An arginine on a strand of protein E6 from human papillomavirus 4 is the landmark of this site: the starting antibody Fv meets it with both acidic side chains and an aromatic ring. The site also takes in an E6 loop and a helical face rich in aromatics. All structures and binding outcomes here are computational estimates, and none has been measured.

The target sequence is: MADGRPATLDDFCRRFDISFFDLRLTCIFCSHTVDLADLALFYLKKLSLVFRGNCYYACCSECLRLSALFEQENYFQCSIKAVHLEEIAQKKIKEICIRCICCLRLLDIVEKLDLLYSDETCYLIRGLWRGYCRNCIRKQ

The starting Fv is: VH: QVQLQQWGAGLLKPSETLSLTCAVYGGSILIHFWSWIRQPPGKGLEWIGEINRGGSTNYNPSLKSRVTMSVDTSKNQFSLKVSSVTAADTAVYFCARDEYLGPYLDVWGKGTTVTVSS VL: QSVLTQPPSASGTPGQRVSISCSGSSSSVSLDNVWWYQQLPGTAPKLLIFDVNKRPSGVPDRFSGSKSGTSASLAISGLRSEDEADYYCAANDESTGSTVFGTGTKVTVL

The two are predicted to dock like this:
Amino acid sequence: MADGRPATLDDFCRRFDISFFDLRLTCIFCSHTVDLADLALFYLKKLSLVFRGNCYYACCSECLRLSALFEQENYFQCSIKAVHLEEIAQKKIKEICIRCICCLRLLDIVEKLDLLYSDETCYLIRGLWRGYCRNCIRKQ
Amino acid sequence: QVQLQQWGAGLLKPSETLSLTCAVYGGSILIHFWSWIRQPPGKGLEWIGEINRGGSTNYNPSLKSRVTMSVDTSKNQFSLKVSSVTAADTAVYFCARDEYLGPYLDVWGKGTTVTVSS
Amino acid sequence: QSVLTQPPSASGTPGQRVSISCSGSSSSVSLDNVWWYQQLPGTAPKLLIFDVNKRPSGVPDRFSGSKSGTSASLAISGLRSEDEADYYCAANDESTGSTVFGTGTKVTVL
Repeated sequence: MADGRPATLDDFCRRFDISFFDLRLTCIFCSHTVDLADLALFYLKKLSLVFRGNCYYACCSECLRLSALFEQENYFQCSIKAVHLEEIAQKKIKEICIRCICCLRLLDIVEKLDLLYSDETCYLIRGLWRGYCRNCIRKQ
Repeated sequence: QVQLQQWGAGLLKPSETLSLTCAVYGGSILIHFWSWIRQPPGKGLEWIGEINRGGSTNYNPSLKSRVTMSVDTSKNQFSLKVSSVTAADTAVYFCARDEYLGPYLDVWGKGTTVTVSS
Repeated sequence: QSVLTQPPSASGTPGQRVSISCSGSSSSVSLDNVWWYQQLPGTAPKLLIFDVNKRPSGVPDRFSGSKSGTSASLAISGLRSEDEADYYCAANDESTGSTVFGTGTKVTVL
């Protein structure tokens, strides 16, 4: 949010002078306190906090997977083979942000190159590109 | 596609408790927020409150003292209670889905007419 | 006691453009994410516009939204007889976290 509210865990901790290990943030959907492991994953995935009902919320990993499934089912726009992605996005692959279609983790450069060289599919969902990460590969 | 079906008693006496239930079909109650809105005859819309599957609520401040919402995830349903009703609570009551990051109240029930006798 | 004020009525002939304004009485009601509903007689409201100017799937492009300063606007171009309905804006009251609806505008097609 551009109106002085923190959008990331880093900004939240900095603005409220709270240690990450002391954070007590509630999941936006299940209302349980997000445990430290899930909060660390939320941070590593660079996800945004939500301000609703005068409270700040994060999201646990289970509810995040449910949200990813909902977005796939309701906001799917198109799919393309990864080999065409750089042409469509007008960027080099390392500059293209791709999240996992299942868990929303940011794909690293090796995972992006695997998409290219393995003739994998990328999905445009809610205006953002998705693909399978190494942990969520649908086919084994 | 998601559909909302709602029901409850339509005729009440003053001081009774209004109780309405909304069932979600074609989707899951486990994500989003779930809201109640009312509309008195010939008047505009008034937001009553919202609930998520974990039971967290946010209520219209002018109604908060009399409103209780609940969710039953096993039945894929959520409910509204309004205590100590008066004639001013006569309205059509709607349940609705409030999508968290996209369109706001985007799926609505058909409404339940509630009349509080004088 | 936040209020979103709309004109009580608006009218036009088929094919014309009709605009409906929406303005807040309180600084705590933000129009940055205003949204709009159409309510046909005897039915539930239907979402027309969200986040100021975005249309959900299935809403014709003759419905459009805009914002300027402290006021938001819904426009209906190419007015049709089926557009005769009540229209409501909505926004969040940031001081309470509540949803606030506008006073409503009855659109009549002449």

Binder residues are marked HC (heavy chain) or LC (light chain) and numbered sequentially along each chain; unmarked residues belong to E6. The arginine, Arg52, forms salt bridges with HC Glu50 and HC Asp98, while CDR-H2 hydrogen-bonds to the loop from Ile28 to Ser31. Each step modifies the incumbent, the best design so far.

Step 1 is HC H32L+F33D. HC His32 rests on Phe70, and HC Phe33 on Ile28 and Arg52. The variant ranks far lower, and no reliable pose emerges. Trading an interface ring for a carboxylate is plausibly costly, but the two changes cannot be separated.

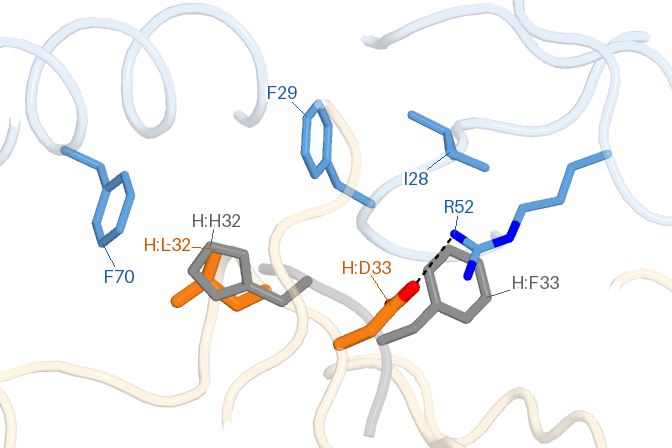
HC H32L+F33D near Ile28, Phe29, Arg52 and Phe70, with old side chains gray, new ones orange and target residues blue. In every panel, a dashed line is a polar contact in that particular model; the text goes by what most predictions agree on, which may be fewer bonds.

Step 2, HC P103Y, replaces a CDR-H3 proline that only grazes Tyr75. It is predicted to boost binding and becomes the incumbent. The tyrosine lies against Arg52, HC Tyr100 gains Glu71 and Arg126, and HC Leu101 reaches Phe29, although HC Glu99 loses packing and its salt bridge to Arg126. Aromatic rings suit arginine's flat, charged group, and removing proline may also let the loop resettle.

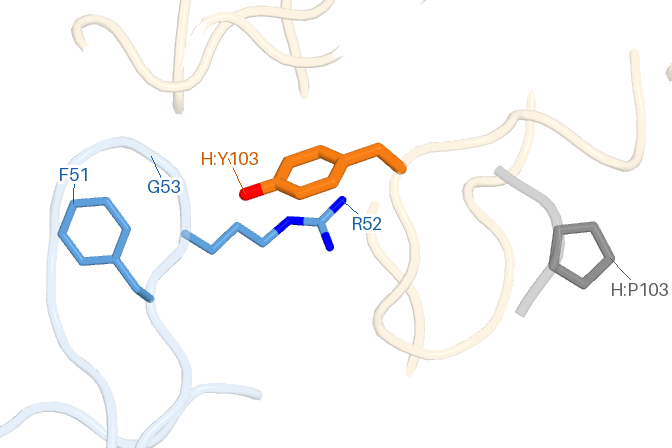
HC P103Y beside Phe51, Arg52 and Gly53, with the old binder laid onto the new pose.

Step 3 pairs HC F33M + LC S30V. The phenylalanine contacts Ile28 and Arg52; the serine has no steady partner. This design is predicted to bind more weakly and is dropped. Methionine keeps Arg52 but misses Ile28, while valine finds Met1. A flexible chain may fill the space less well than a ring, though the valine could also contribute.

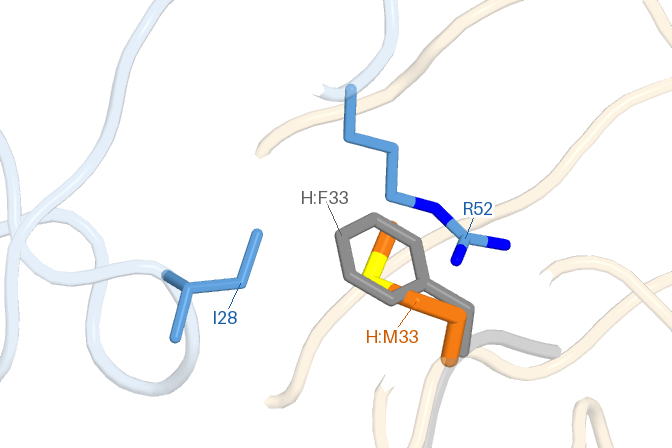
HC F33M with Ile28 and Arg52.

Step 4, HC S28T, alters a CDR-H1 serine with no lasting target contact. It ranks far lower. Threonine brushes Phe70, and despite gains elsewhere, HC His32 loses Phe70 and HC Arg53 loses Cys30. The branched side chain may shift CDR-H1, but the contacts hardly explain so large a drop.

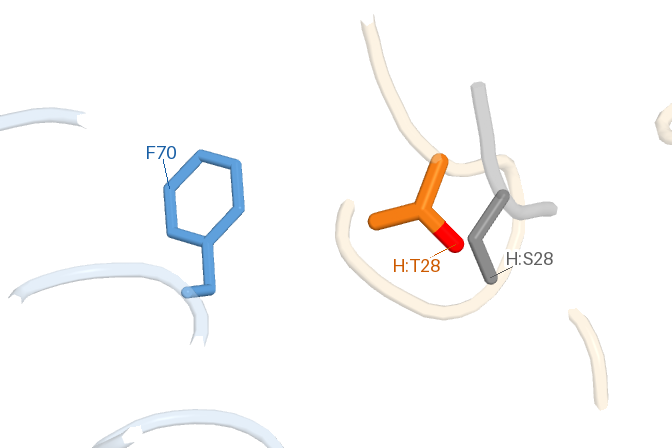
HC S28T near Phe70.

Step 5 combines HC G102E + LC E94D. The glycine's backbone hydrogen-bonds to Arg52, and the LC glutamate forms a salt bridge with Arg5. Predicted binding is essentially unchanged, so the incumbent stays. Both interactions survive, as is reasonable for a backbone bond and a conserved charge.

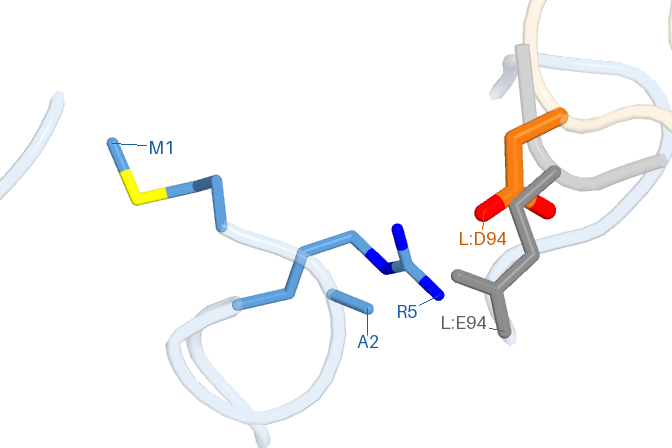
LC E94D with Met1, Ala2 and Arg5.

Step 6 is HC R53H+D106G. The arginine leans on Cys30, while the aspartate makes no consistent contact. The variant ranks about level and is not kept. Histidine touches Phe29 and Cys30 and bonds to the Phe29 backbone, but HC Glu99 loses its hydrogen bond to Tyr75. Gains and losses may cancel.

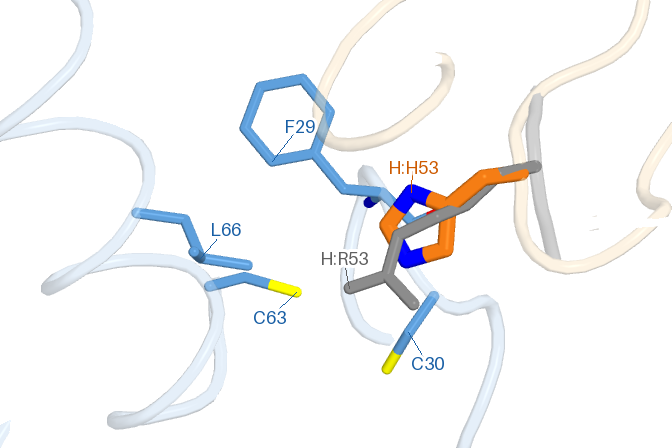
HC R53H among Phe29, Cys30, Cys63 and Leu66.

Step 7, HC S56K, replaces a serine hydrogen-bonded to Ser31. The change is predicted to diminish binding sharply. Lysine lies against Tyr57 instead, and CDR-H3 loses contacts with Phe70, Glu71 and Tyr75. A long, charged side chain probably cannot reproduce the hydroxyl's close fit.

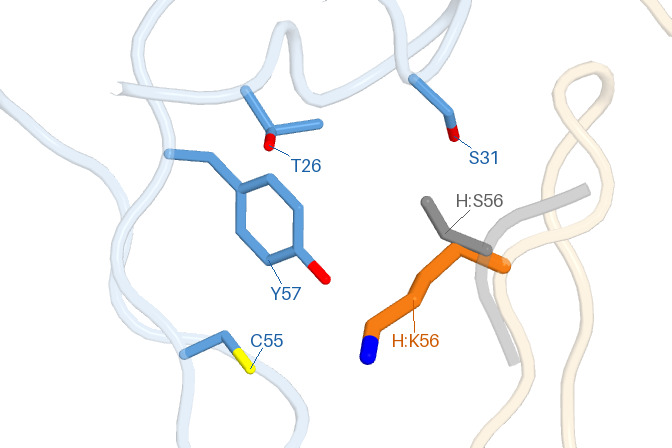
HC S56K with Thr26, Ser31, Cys55 and Tyr57.

Step 8, HC N58Q, lengthens an amide that touches Gly53. The ranking barely moves, and the incumbent stands. Glutamine touches the same glycine, suggesting that the extra length is tolerated but adds little.

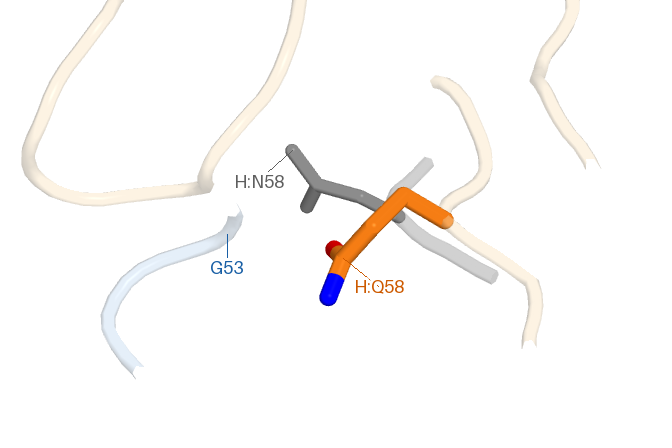
HC N58Q beside Gly53.

Step 9 tries HC G102E + LC S28K. The glycine bonds to Arg52 through its backbone; the serine has no regular partner on E6. The pair ranks higher, and both changes are carried forward. Glutamate keeps the backbone bond and lysine finds no stable contact, so the contacts leave the gain unexplained. HC G102E was also in the neutral step 5, which hints at the lysine or the combination without isolating either.

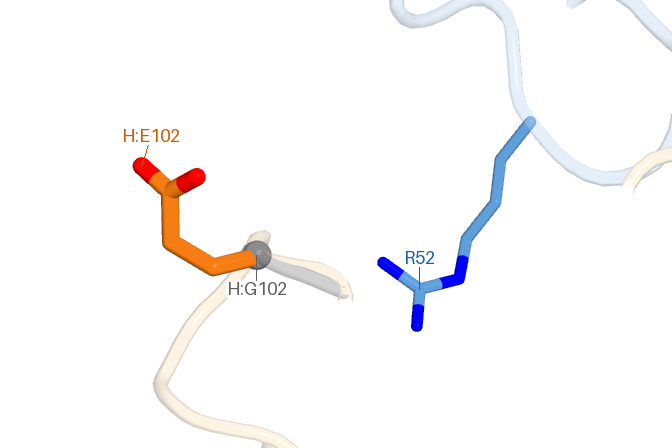
HC G102E next to Arg52.

Step 10 is HC H32N + LC E94D. The histidine sits against Phe70, and the glutamate now only skims Arg5 and Asn54. This design is predicted to bind more tightly and takes over as incumbent. Aspartate forms a salt bridge with Arg5, asparagine scarcely meets Phe70, and HC Ile31 gains Ser67. The restored bridge or a better-seated CDR-H1 could be responsible, although LC E94D brought no evident gain in step 5, when the bridge already existed.

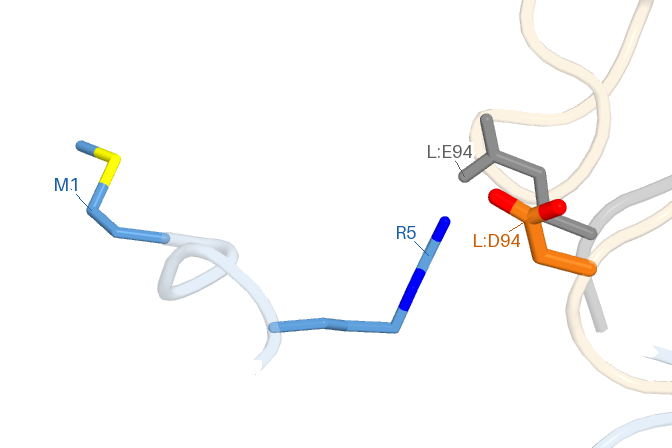
LC E94D with Met1 and Arg5.

Step 11, HC I31F, enlarges a residue nestled among Phe29, Leu66, Ser67 and Phe70. It ranks slightly higher and is kept. The ring has the same neighbours, and HC Glu99 regains packing against Tyr75. Phenylalanine probably covers this mostly hydrophobic patch a little more fully.

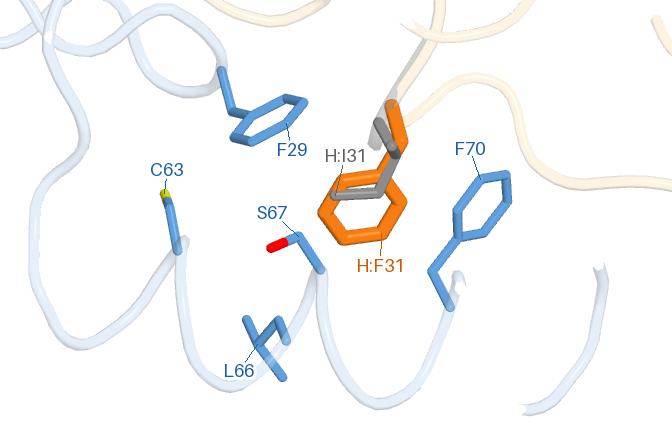
HC I31F among Phe29, Cys63, Leu66, Ser67 and Phe70.

Step 12 makes HC N52F+Y103W. The asparagine hydrogen-bonds to Ser31 and the Ile28 backbone; the tyrosine lies on Arg52 and bonds to the Phe51 backbone. Predicted binding is greatly diminished. The new rings contact Phe29 and Arg52, respectively, but those hydrogen bonds vanish, as does the one from HC Ser56 to Ser31. Bulk seems a poor substitute for these polar contacts, though either change could dominate.

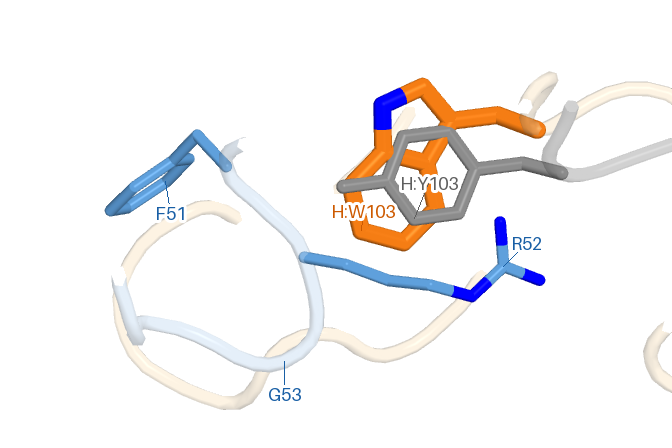
HC Y103W with Phe51, Arg52 and Gly53.

Step 13, HC R53F, exchanges an arginine that now lies across Phe29 and Cys30. The design ranks about the same and is not adopted. Phenylalanine covers the same residues, so packing apparently matters more here than charge, consistent with histidine in step 6.

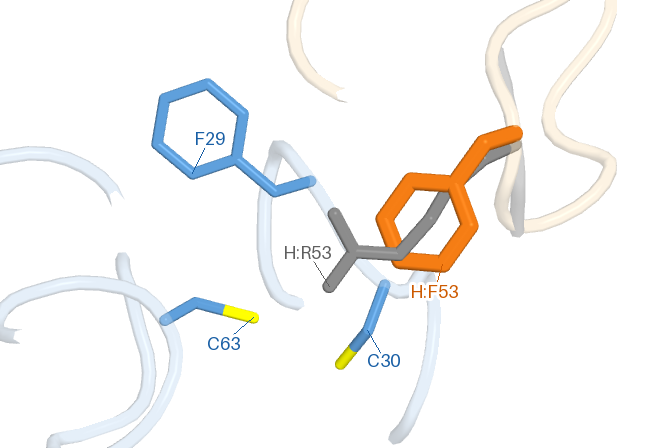
HC R53F near Phe29, Cys30 and Cys63.

Step 14, LC G97D, adds a side chain where glycine lightly touches Gly53 and Asn54. Predicted binding holds roughly steady, and the incumbent remains. Aspartate contacts Arg52 and bonds to the Gly53 backbone, but LC Asp94 loses its salt bridge with Arg5, perhaps offsetting the gain.

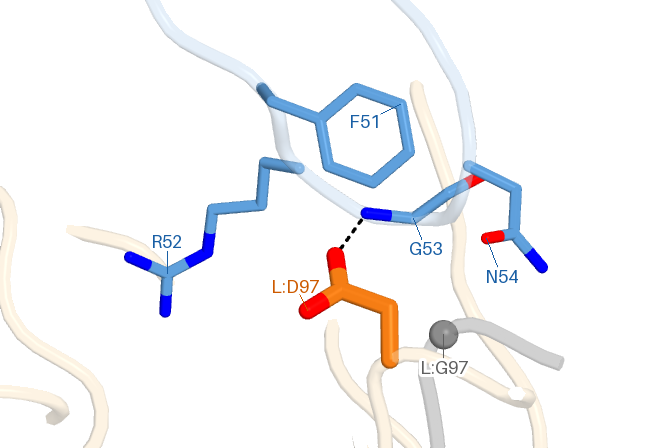
LC G97D with Phe51, Arg52, Gly53 and Asn54.

Step 15 joins HC N52Y + LC S95T. The asparagine bonds to Ile28 and Ser31, and the serine's backbone to Asn54. The variant is predicted to bind far more weakly. Tyrosine lies against Phe29 and bonds to its backbone, while threonine hardly reaches Asn54. As in step 12, HC Phe33 loses Ile28 and HC Ser56 loses its bond to Ser31, suggesting that a ring at HC position 52 displaces its neighbours.

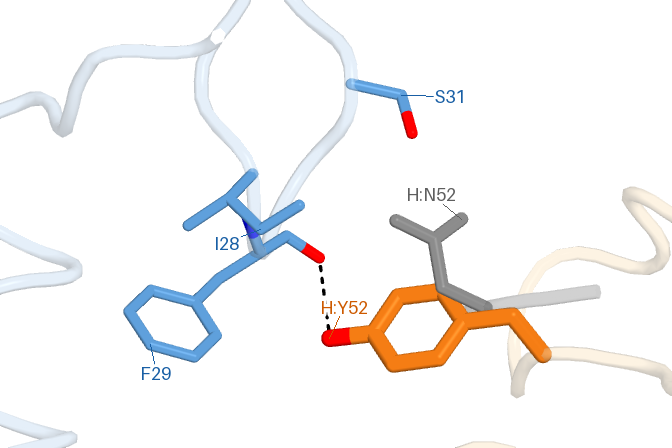
HC N52Y beside Ile28, Phe29 and Ser31.

Step 16 is HC N32W+E99F. The asparagine just brushes Phe70, while the glutamate both rests against and hydrogen-bonds to Tyr75. The pair ranks far lower. Tryptophan reaches Phe70 and Tyr75, and phenylalanine meets Arg126 and bonds through its backbone to Arg52, but HC Tyr100 loses Phe70 and Glu71. The added rings may crowd it off the helix.

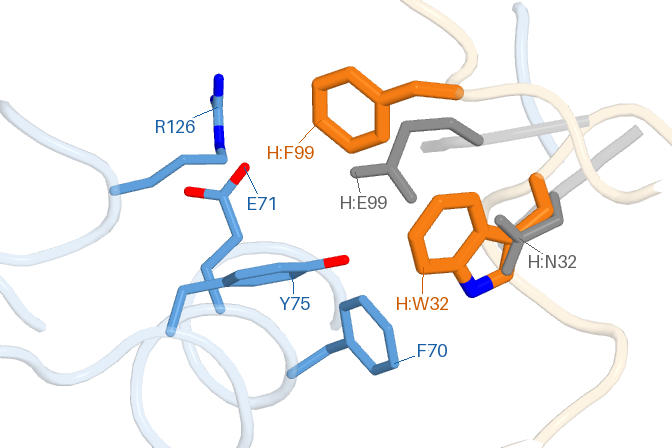
HC N32W+E99F with Phe70, Glu71, Tyr75 and Arg126.

The best design overall comes from step 11. It carries HC I31F+H32N+G102E+P103Y and LC S28K+E94D, ranks far higher than the start, and has a confidently predicted interface.

Its sequence is: VH: QVQLQQWGAGLLKPSETLSLTCAVYGGSILFNFWSWIRQPPGKGLEWIGEINRGGSTNYNPSLKSRVTMSVDTSKNQFSLKVSSVTAADTAVYFCARDEYLEYYLDVWGKGTTVTVSS VL: QSVLTQPPSASGTPGQRVSISCSGSSSKVSLDNVWWYQQLPGTAPKLLIFDVNKRPSGVPDRFSGSKSGTSASLAISGLRSEDEADYYCAANDDSTGSTVFGTGTKVTVL

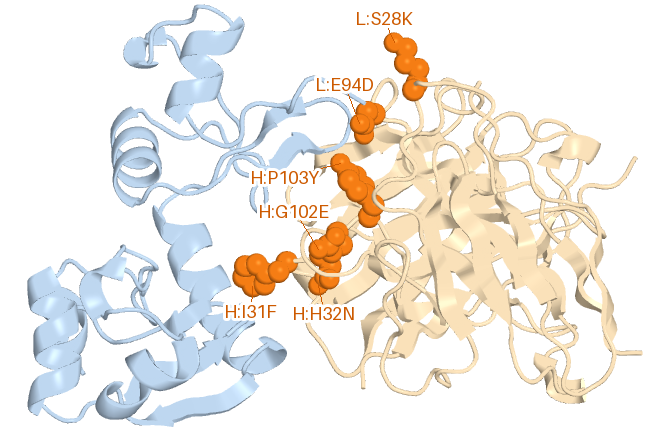
The whole final complex, with E6 pale blue, the binder pale orange and side chains that differ from the start as orange spheres.

The predictions favor a binder that matches each part of the site with different chemistry. Around Arg52, they favor acids at HC 50 and 98, with phenylalanine at HC 33 and tyrosine at HC 103. Along the loop from Ile28 to Ser31, they favor small hydrogen-bonding residues: HC Asn52, HC Ser56 and the backbone of HC Gly54. Over Phe29 and the helix, they favor a hydrophobic residue at HC 31, with phenylalanine slightly ahead of isoleucine, while HC Glu99 bonds to Tyr75 and HC Tyr100 to Glu71. An acid at LC 94 can pair with Arg5, though its own contribution is uncertain, and HC 53 and 58 tolerate some variation.

The changes to avoid on these predictions are lysine at HC 56 and threonine at HC 28 and, judging from paired changes only, rings at HC 52, loss of the ring at HC 33, and large aromatics at HC 32 and 99 together.